# Side-chain swaps in a minibinder against a Providencia fimbrial operon regulator

The target is a fimbrial operon regulator from Providencia, or possibly one domain of it. Its binding site is largely helical, and the binder is a 75-residue miniprotein. All structures and binding effects described here come from calculation, not experiment.

Target sequence: MNKKNYELLLNSFSLSVGAEIARLRRDKGLSGEQLGNLIGVSQQQISRYECGICQITTMTLCVLLRHLEVSLEHFFYRVAVGIEKEKPSLYAEFECLFEKDSDTLSLAIKQETYTRFE

Starting binder: MSFPEFLDLLAKKGFKKEVKEFKKKVAKVKEEGPDDEEDQIRDAYYELMNKDESKLEILSEAIQNGFDGFDDFFQ

A model of the two together, with the target as the first chain:
Amino acid sequence: MNKKNYELLLNSFSLSVGAEIARLRRDKGLSGEQLGNLIGVSQQQISRYECGICQITTMTLCVLLRHLEVSLEHFFYRVAVGIEKEKPSLYAEFECLFEKDSDTLSLAIKQETYTRFE
Amino acid sequence: MSFPEFLDLLAKKGFKKEVKEFKKKVAKVKEEGPDDEEDQIRDAYYELMNKDESKLEILSEAIQNGFDGFDDFFQ
Repeated sequence: MNKKNYELLLNSFSLSVGAEIARLRRDKGLSGEQLGNLIGVSQQQISRYECGICQITTMTLCVLLRHLEVSLEHFFYRVAVGIEKEKPSLYAEFECLFEKDSDTLSLAIKQETYTRFE
Repeated sequence: MSFPEFLDLLAKKGFKKEVKEFKKKVAKVKEEGPDDEEDQIRDAYYELMNKDESKLEILSEAIQNGFDGFDDFFQ
């Protein structure tokens, strides 16, 4: 995997994460401001997560998903489904990242592992 | 970089038609004034960013130039 494809995967992942956060928030009937208040970040920070332009820390994601009542495993399954639907040519490389992996923690951990094997 | 500037960058890079359709949908949503206006506009953004992987490269360029999301666009 070259650096350009890695950056494309990272951006695709960030967009899918953001879209799924927005979907879960709307399912709970929460505004971005309300979600921000629950997890200790600004409405602007929620908007940046949902836009897919910034990384969310592992701890912040865990707290967020607790309030949205969704497991990490289910969340990342949905993220992968979103990438498959919207960027099918990149999905094959995401499939390698998630396939046969029971650990659904952040892409940053998996990306470091893959980068080291190049 | 503001959100309107990001849209101009997309149009310049070959996505003029998609940007025009996005702006048309935003105008319609704002005219109708639904309770979930921001979320409908956000949905349109996800549709705009769908499919063509080169849009992800353009997004990376925008972030390098200070693109910070929708703050003024949704206010």

The site includes the target's basic R25, R26 and R48, acidic E50 and E86, and nonpolar L8, L15, C51 and I53. The binder meets it with helices 3 and 4 and the loops that follow them. Each step applies swaps to the incumbent, the best design so far, which changes only when a variant outperforms it.

## Step 1: E53T and D68Q

The binder with E53T and D68Q is predicted to be comparable to the incumbent. In helix 4, E53 hydrogen-bonds to target S89 and the backbone of L90, whereas threonine only grazes target L8 and K87. At loop position 68, a hydrogen bond replaces the salt bridge to target R48. The original contacts appear dispensable in this combination, but neither swap is kept.

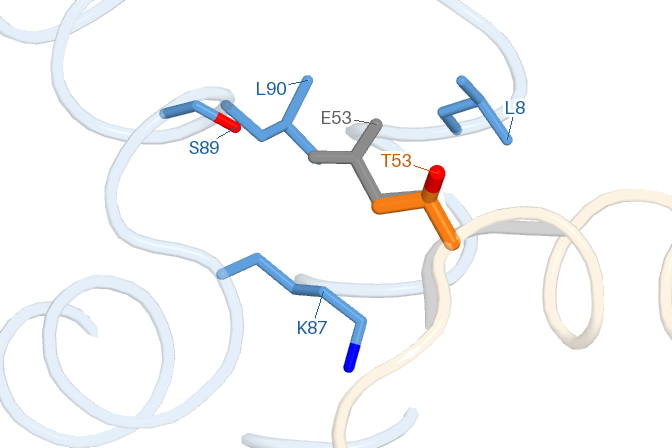
E53T near target L8, K87, S89 and L90, with the old side chain gray, the new one orange and target residues blue. In every panel, a dashed line is a polar contact in that particular model; the text counts only contacts that most of the models share.

## Step 2: D39S

Compared with the incumbent, the binder carrying D39S shows a large loss of predicted affinity. D39, in helix 3, forms salt bridges with target R25 and R26. Serine is neutral and shorter, and the variant cannot be placed reliably on the target, suggesting that this charge pairing anchors the binder.

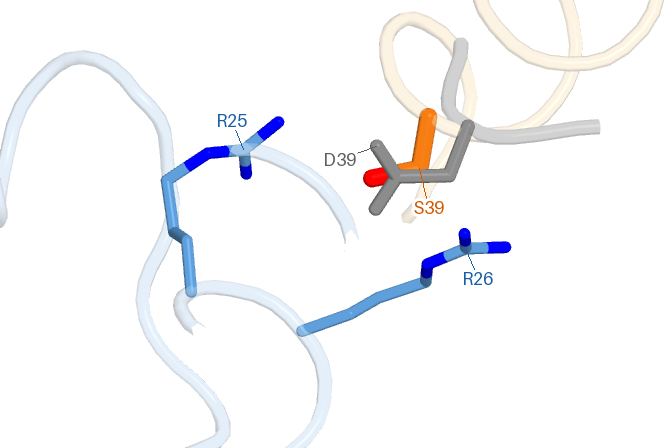
D39S beside target R25 and R26.

## Step 3: Y45F and Q75D

With Y45F and Q75D, modelled binding appears diminished. Y45, in helix 3, rests against target L15 and C51 and hydrogen-bonds to the C51 backbone. Phenylalanine lacks the hydroxyl and makes only glancing contact with either residue. Terminal position 75 has no persistent contact before or after, so Y45F is the likelier cause, though it is not isolated.

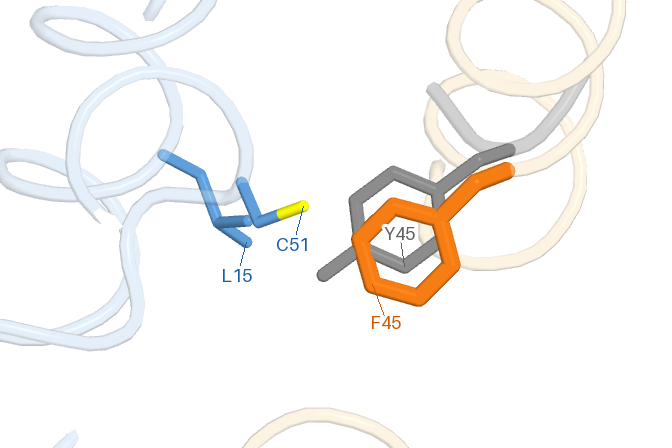
Y45F beside target L15 and C51.

## Step 4: K51P and S60T

For the variant with K51P and S60T, the computed result is a loss of binding relative to the incumbent. The backbone of binder loop residue K51 hydrogen-bonds to that of target E86. Proline, which has no amide hydrogen, merely leans against E86. In helix 4, T60 preserves the hydrogen bond to target N11. Binder Q64 gains a bond to target E7, but M49 and L56 lose backbone bonds and L59 leaves target L15, suggesting a disturbance beyond the loop.

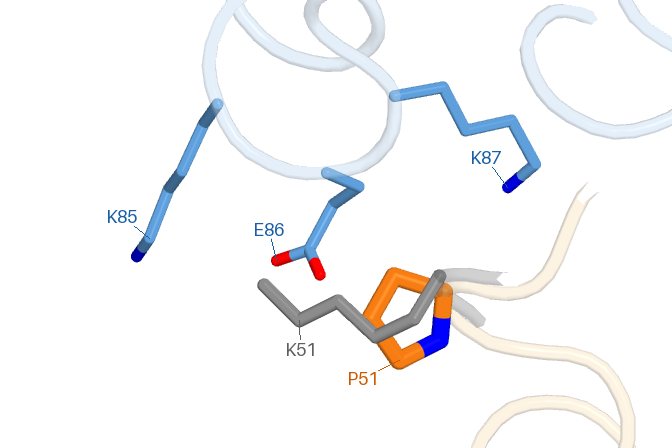
K51P beside target K85, E86 and K87.

## Step 5: Y45K

The binder with Y45K is a much weaker predicted hit than the incumbent, and its position on the target is uncertain. Lysine substitutes a flexible, charged chain for the tyrosine ring, probably a poor match for the nonpolar surface of target L15 and C51.

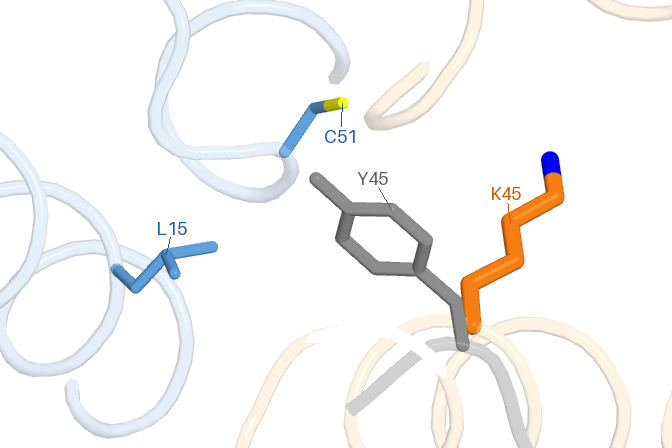
Y45K overlaid on the earlier pose, with target L15 and C51.

## Step 6: E53F and L59H

Relative to the incumbent, the binder carrying E53F and L59H loses much of its predicted affinity. No dependable binding arrangement emerges. Phenylalanine cannot reproduce the hydrogen bonds of E53, and histidine brings polarity where helix 4 residue L59 touches target L15. Step 1 tolerates losing E53, so the bulky ring or the L59 swap may matter more.

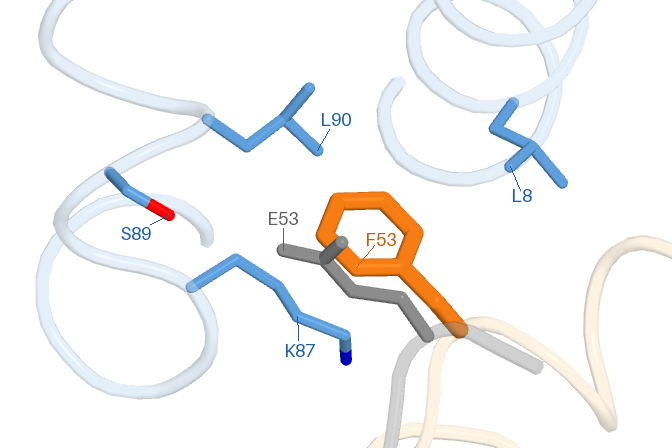
E53F near target L8, K87, S89 and L90.

## Step 7: Y45R and E53S

In the presence of Y45R and E53S, predicted binding falls sharply, with no well-defined complex. Arginine, like lysine, brings charge to target L15 and C51, while serine is probably too short for the bonds E53 makes to target S89 and L90. Earlier steps point toward position 45 without separating the two effects.

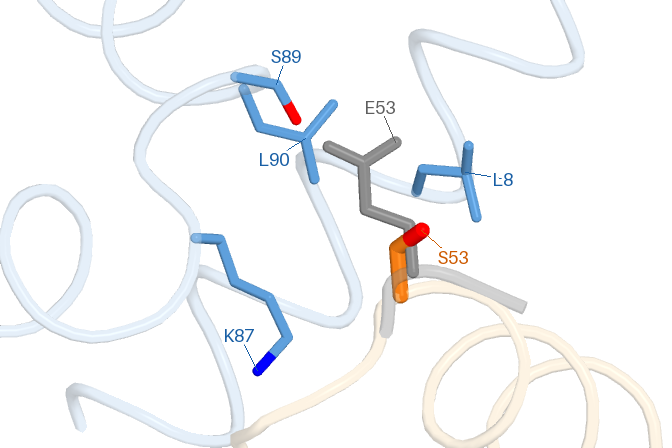
E53S overlaid on the earlier pose, with target L8, K87, S89 and L90.

## Step 8: L56D

For L56D, the modelled result is weaker binding than the incumbent's. L56, in helix 4, nestles among target L8, N11, S12 and K87. Aspartate gains a hydrogen bond to S12 and a salt bridge to K87 but gives up L8, and binder Y45 loses contact with target L15. The new polar pairings apparently do not repay the lost hydrophobic fit.

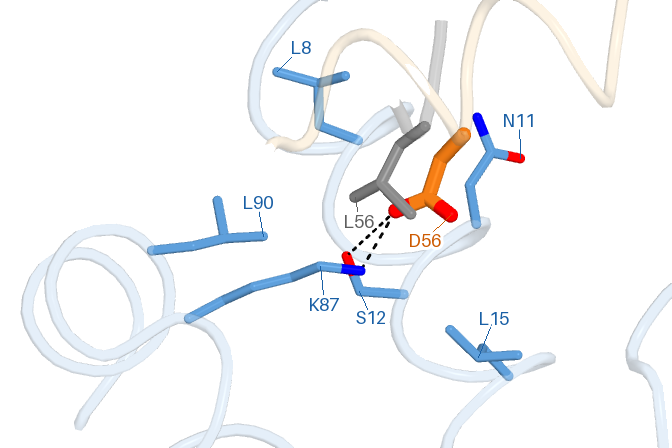
L56D among target L8, N11, S12, L15, K87 and L90.

## Step 9: R42H and Y45F

The binder with R42H and Y45F is predicted to be far weaker than the incumbent. R42, in helix 3, forms a salt bridge with target E50; histidine instead touches target C51 and hydrogen-bonds to S47. F45 retains contact with C51 but loses the backbone bond and L15. The drop exceeds that in step 3, which also includes Y45F, suggesting an added cost from losing the salt bridge.

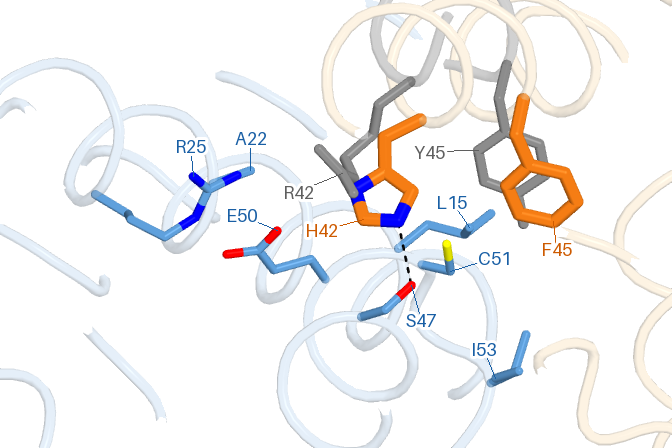
R42H and Y45F near target L15, S47, E50 and C51.

## Step 10: L56N and E57D

Against the incumbent, the binder carrying L56N and E57D shows a steep decline in computed affinity. Its placement is unresolved. Asparagine makes the leucine position next to target L8 polar, while aspartate shortens the neighboring helix 4 side chain that forms a salt bridge with target K4. Either could contribute.

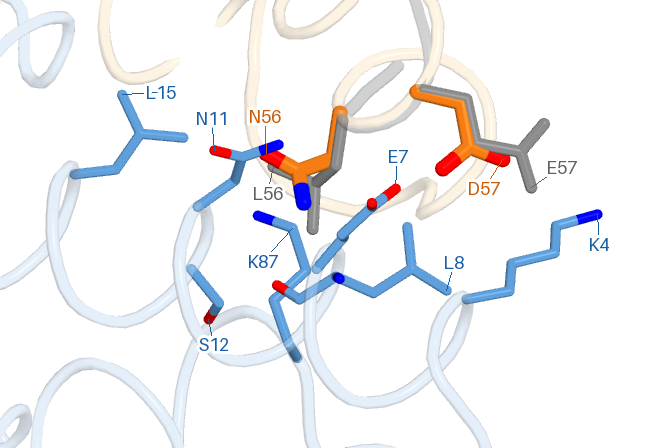
L56N and E57D overlaid on the earlier pose, near target K4, L8, N11 and K87.

## Step 11: Y45L and L56E

With Y45L and L56E, predicted binding appears greatly diminished, and no trustworthy complex forms in the model. Leucine remains hydrophobic but lacks the ring and hydroxyl that tyrosine presents to target C51. Glutamate puts a charge beside target L8, so two nonpolar contact regions are altered together.

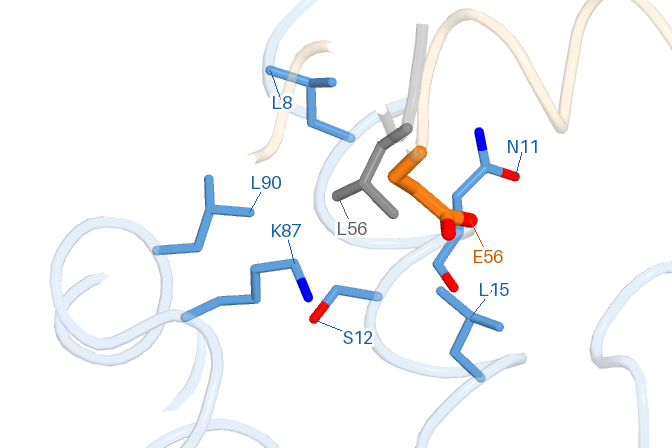
L56E overlaid on the earlier pose, among target L8, N11, S12 and K87.

## Step 12: F70Q

For F70Q, the result is a gain in predicted binding over the incumbent. F70, in the binder's terminal loop, lies against target C51, whereas glutamine makes no lasting contact. Elsewhere, binder E38 gains a hydrogen bond to the backbone of target G32 and R42 gains one to target S47, while D68 releases target R48. Removing the ring may let the interface settle differently, but the contacts do not clearly explain the gain. This variant becomes the incumbent.

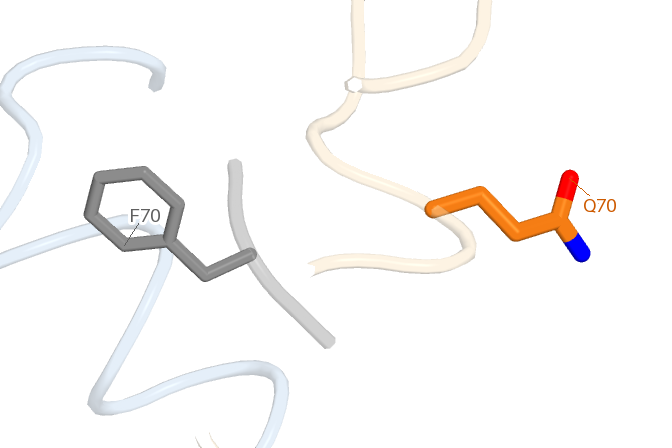
F70Q, with the old binder overlaid on the new pose and no target residue near enough to draw.

## Step 13: E38Y and R42E

The binder with E38Y and R42E is a weaker predicted hit than the incumbent. In helix 3, Y38 trades the bond to target G32 for contact with Q43 and a hydrogen bond to Q44. E42 gains a salt bridge to target R26 but places a negative charge beside target E50, formerly the arginine's partner. That repulsion may contribute, as may the lost contact between binder I63 and target I53.

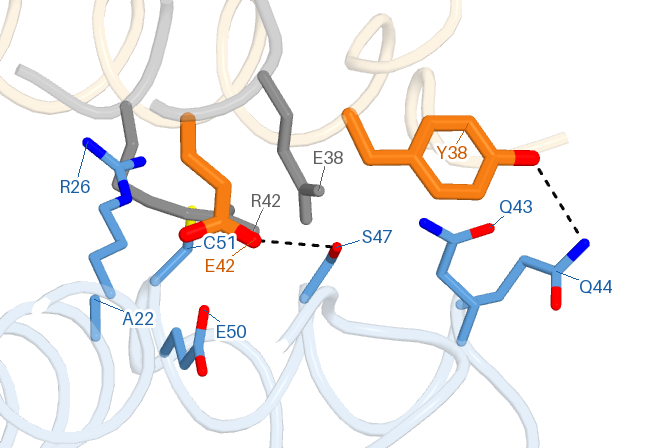
R42E and E38Y near target R26, Q43, Q44, S47 and E50.

## Step 14: I58V and Q70L

Compared with the incumbent, the binder carrying I58V and Q70L gains predicted affinity. Position 58, in helix 4, has no stable target contact with either side chain. L70 restores contact with target C51, binder D36 gains a salt bridge to target R26, and the bonds gained in step 12 disappear. Leucine may fit here more easily than the original ring, although its effect is not isolated. Both swaps are carried forward.

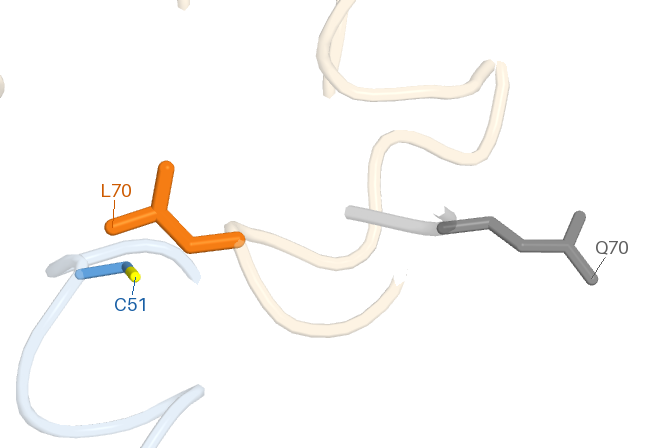
Q70L beside target C51, with the old binder overlaid on the new pose.

## Step 15: Y46F and L70F

In the presence of Y46F and L70F, modelled binding is greatly reduced. In helix 3, F46 still lies against target A19, A22 and E50 but loses tyrosine's hydrogen bonds to the backbones of G18 and E50. F70 still touches target C51, and binder D36 loses its salt bridge. Both the missing hydroxyl and the return to phenylalanine at position 70 plausibly contribute.

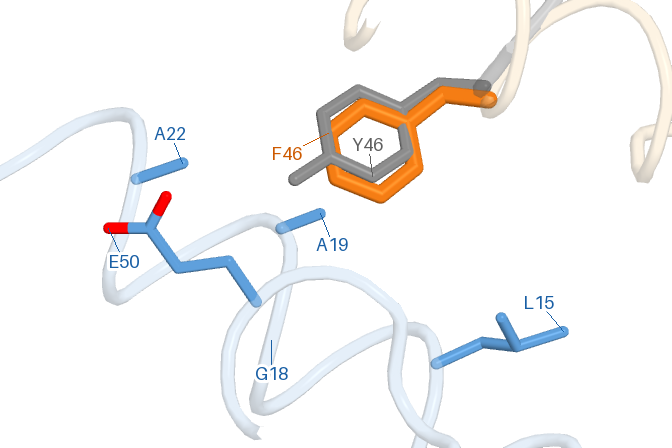
Y46F near target L15, G18, A19, A22 and E50.

## Step 16: Y45V

For Y45V, the computed result is a large loss of binding relative to the incumbent, with no reliable bound arrangement. Valine probably cannot span target L15 and C51, and it has no hydroxyl for the C51 backbone. Nonpolar character alone appears insufficient here.

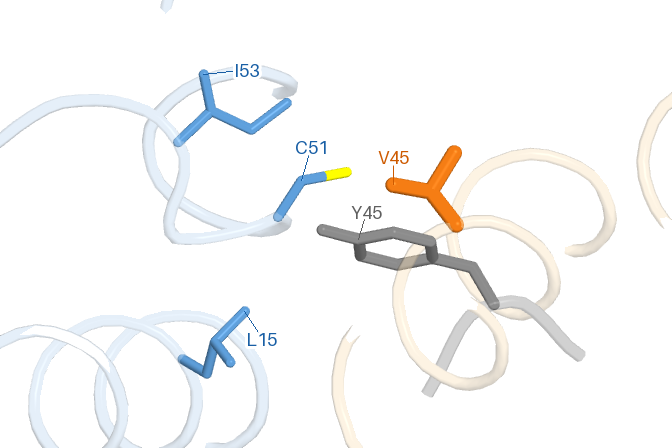
Y45V near target L15, C51 and I53.

## Step 17: D43L and L56H

The binder with D43L and L56H is expected to bind far more weakly than the incumbent and cannot be positioned with confidence. Leucine removes the charge that helix 3 residue D43 pairs with target R26. Histidine puts a polar ring where L56 fits against target L8. Their separate costs are unknown.

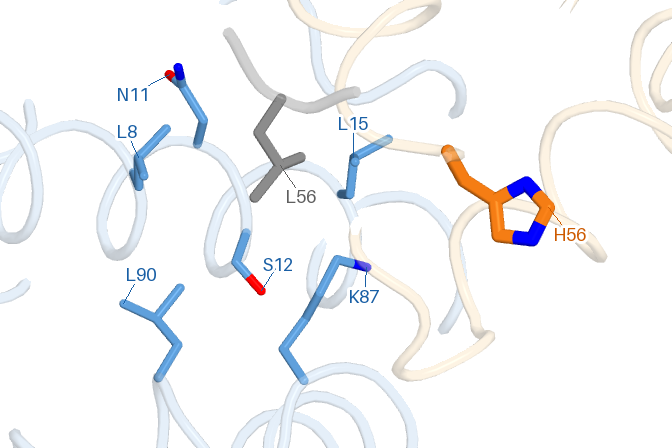
L56H overlaid on the earlier pose, among target L8, N11, S12 and K87.

## Step 18: D39E

Relative to the incumbent, the binder carrying D39E shows a large loss of predicted affinity. Glutamate keeps the salt bridges to target R25 and R26, while the distant binder E53 loses its bond to the backbone of target L90. These contacts do not account for so large a drop. Together with D39S, the result suggests that length matters as well as charge.

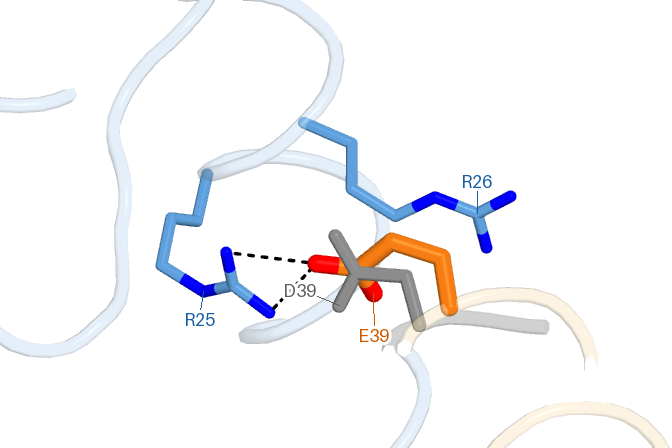
D39E beside target R25 and R26.

## Step 19: D68T and F74L

With D68T and F74L, predicted binding appears enhanced. In the terminal loop, T68 still touches target R48, and binder D71 takes over the salt bridge. F74 has no consistent contact, whereas L74 settles against target Q43, Q44 and S47. The added contact surface may explain the gain, though neither swap is tested alone. Both are kept.

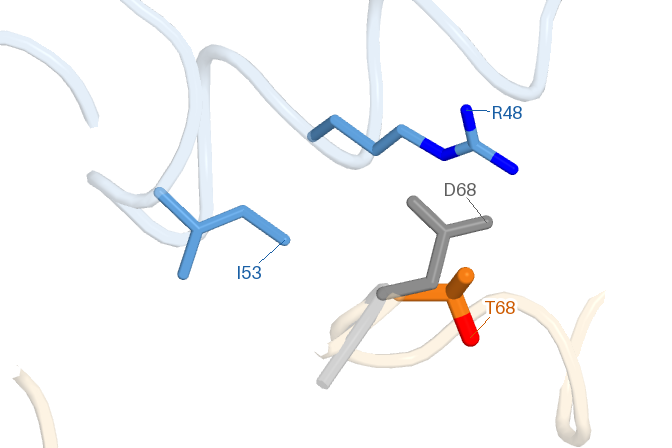
D68T near target R48 and I53.

## The resulting design

The best design overall is that of step 19, which differs from the start by I58V, D68T, F70L and F74L. It is predicted to bind far better than the starting binder, with a confidently modelled interface.

Final binder: MSFPEFLDLLAKKGFKKEVKEFKKKVAKVKEEGPDDEEDQIRDAYYELMNKDESKLEVLSEAIQNGFTGLDDFLQ

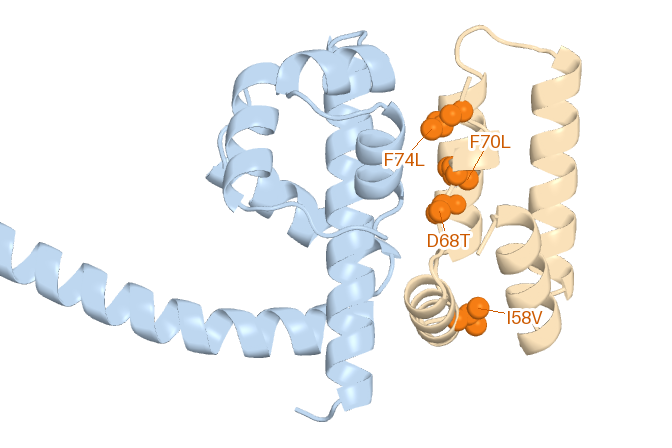
The final complex, with the target pale blue, the binder pale orange and side chains that differ from the start as orange spheres.

## What the target wants from a binder

In binder helix 3, the predictions favor aspartate specifically at position 39, facing target R25 and R26, and tyrosine at 45, whose ring covers target L15 and C51 while its hydroxyl reaches the backbone. Evidence from paired swaps also supports keeping R42 against target E50, D43 against R26 and Y46 against the G18 and E50 backbones.

In helix 4, they favor leucine at 56, beside target L8, and more tentatively L59 against target L15 and E57 against K4. Charged or polar residues at 56, any tested replacement of Y45 and, less certainly, proline at 51 are best avoided.

The terminal loop offers the most room for change. There the predictions favor leucine over phenylalanine at 70 and 74, in the combinations tested, and allow a neutral residue at 68, with binder D71 pairing with target R48.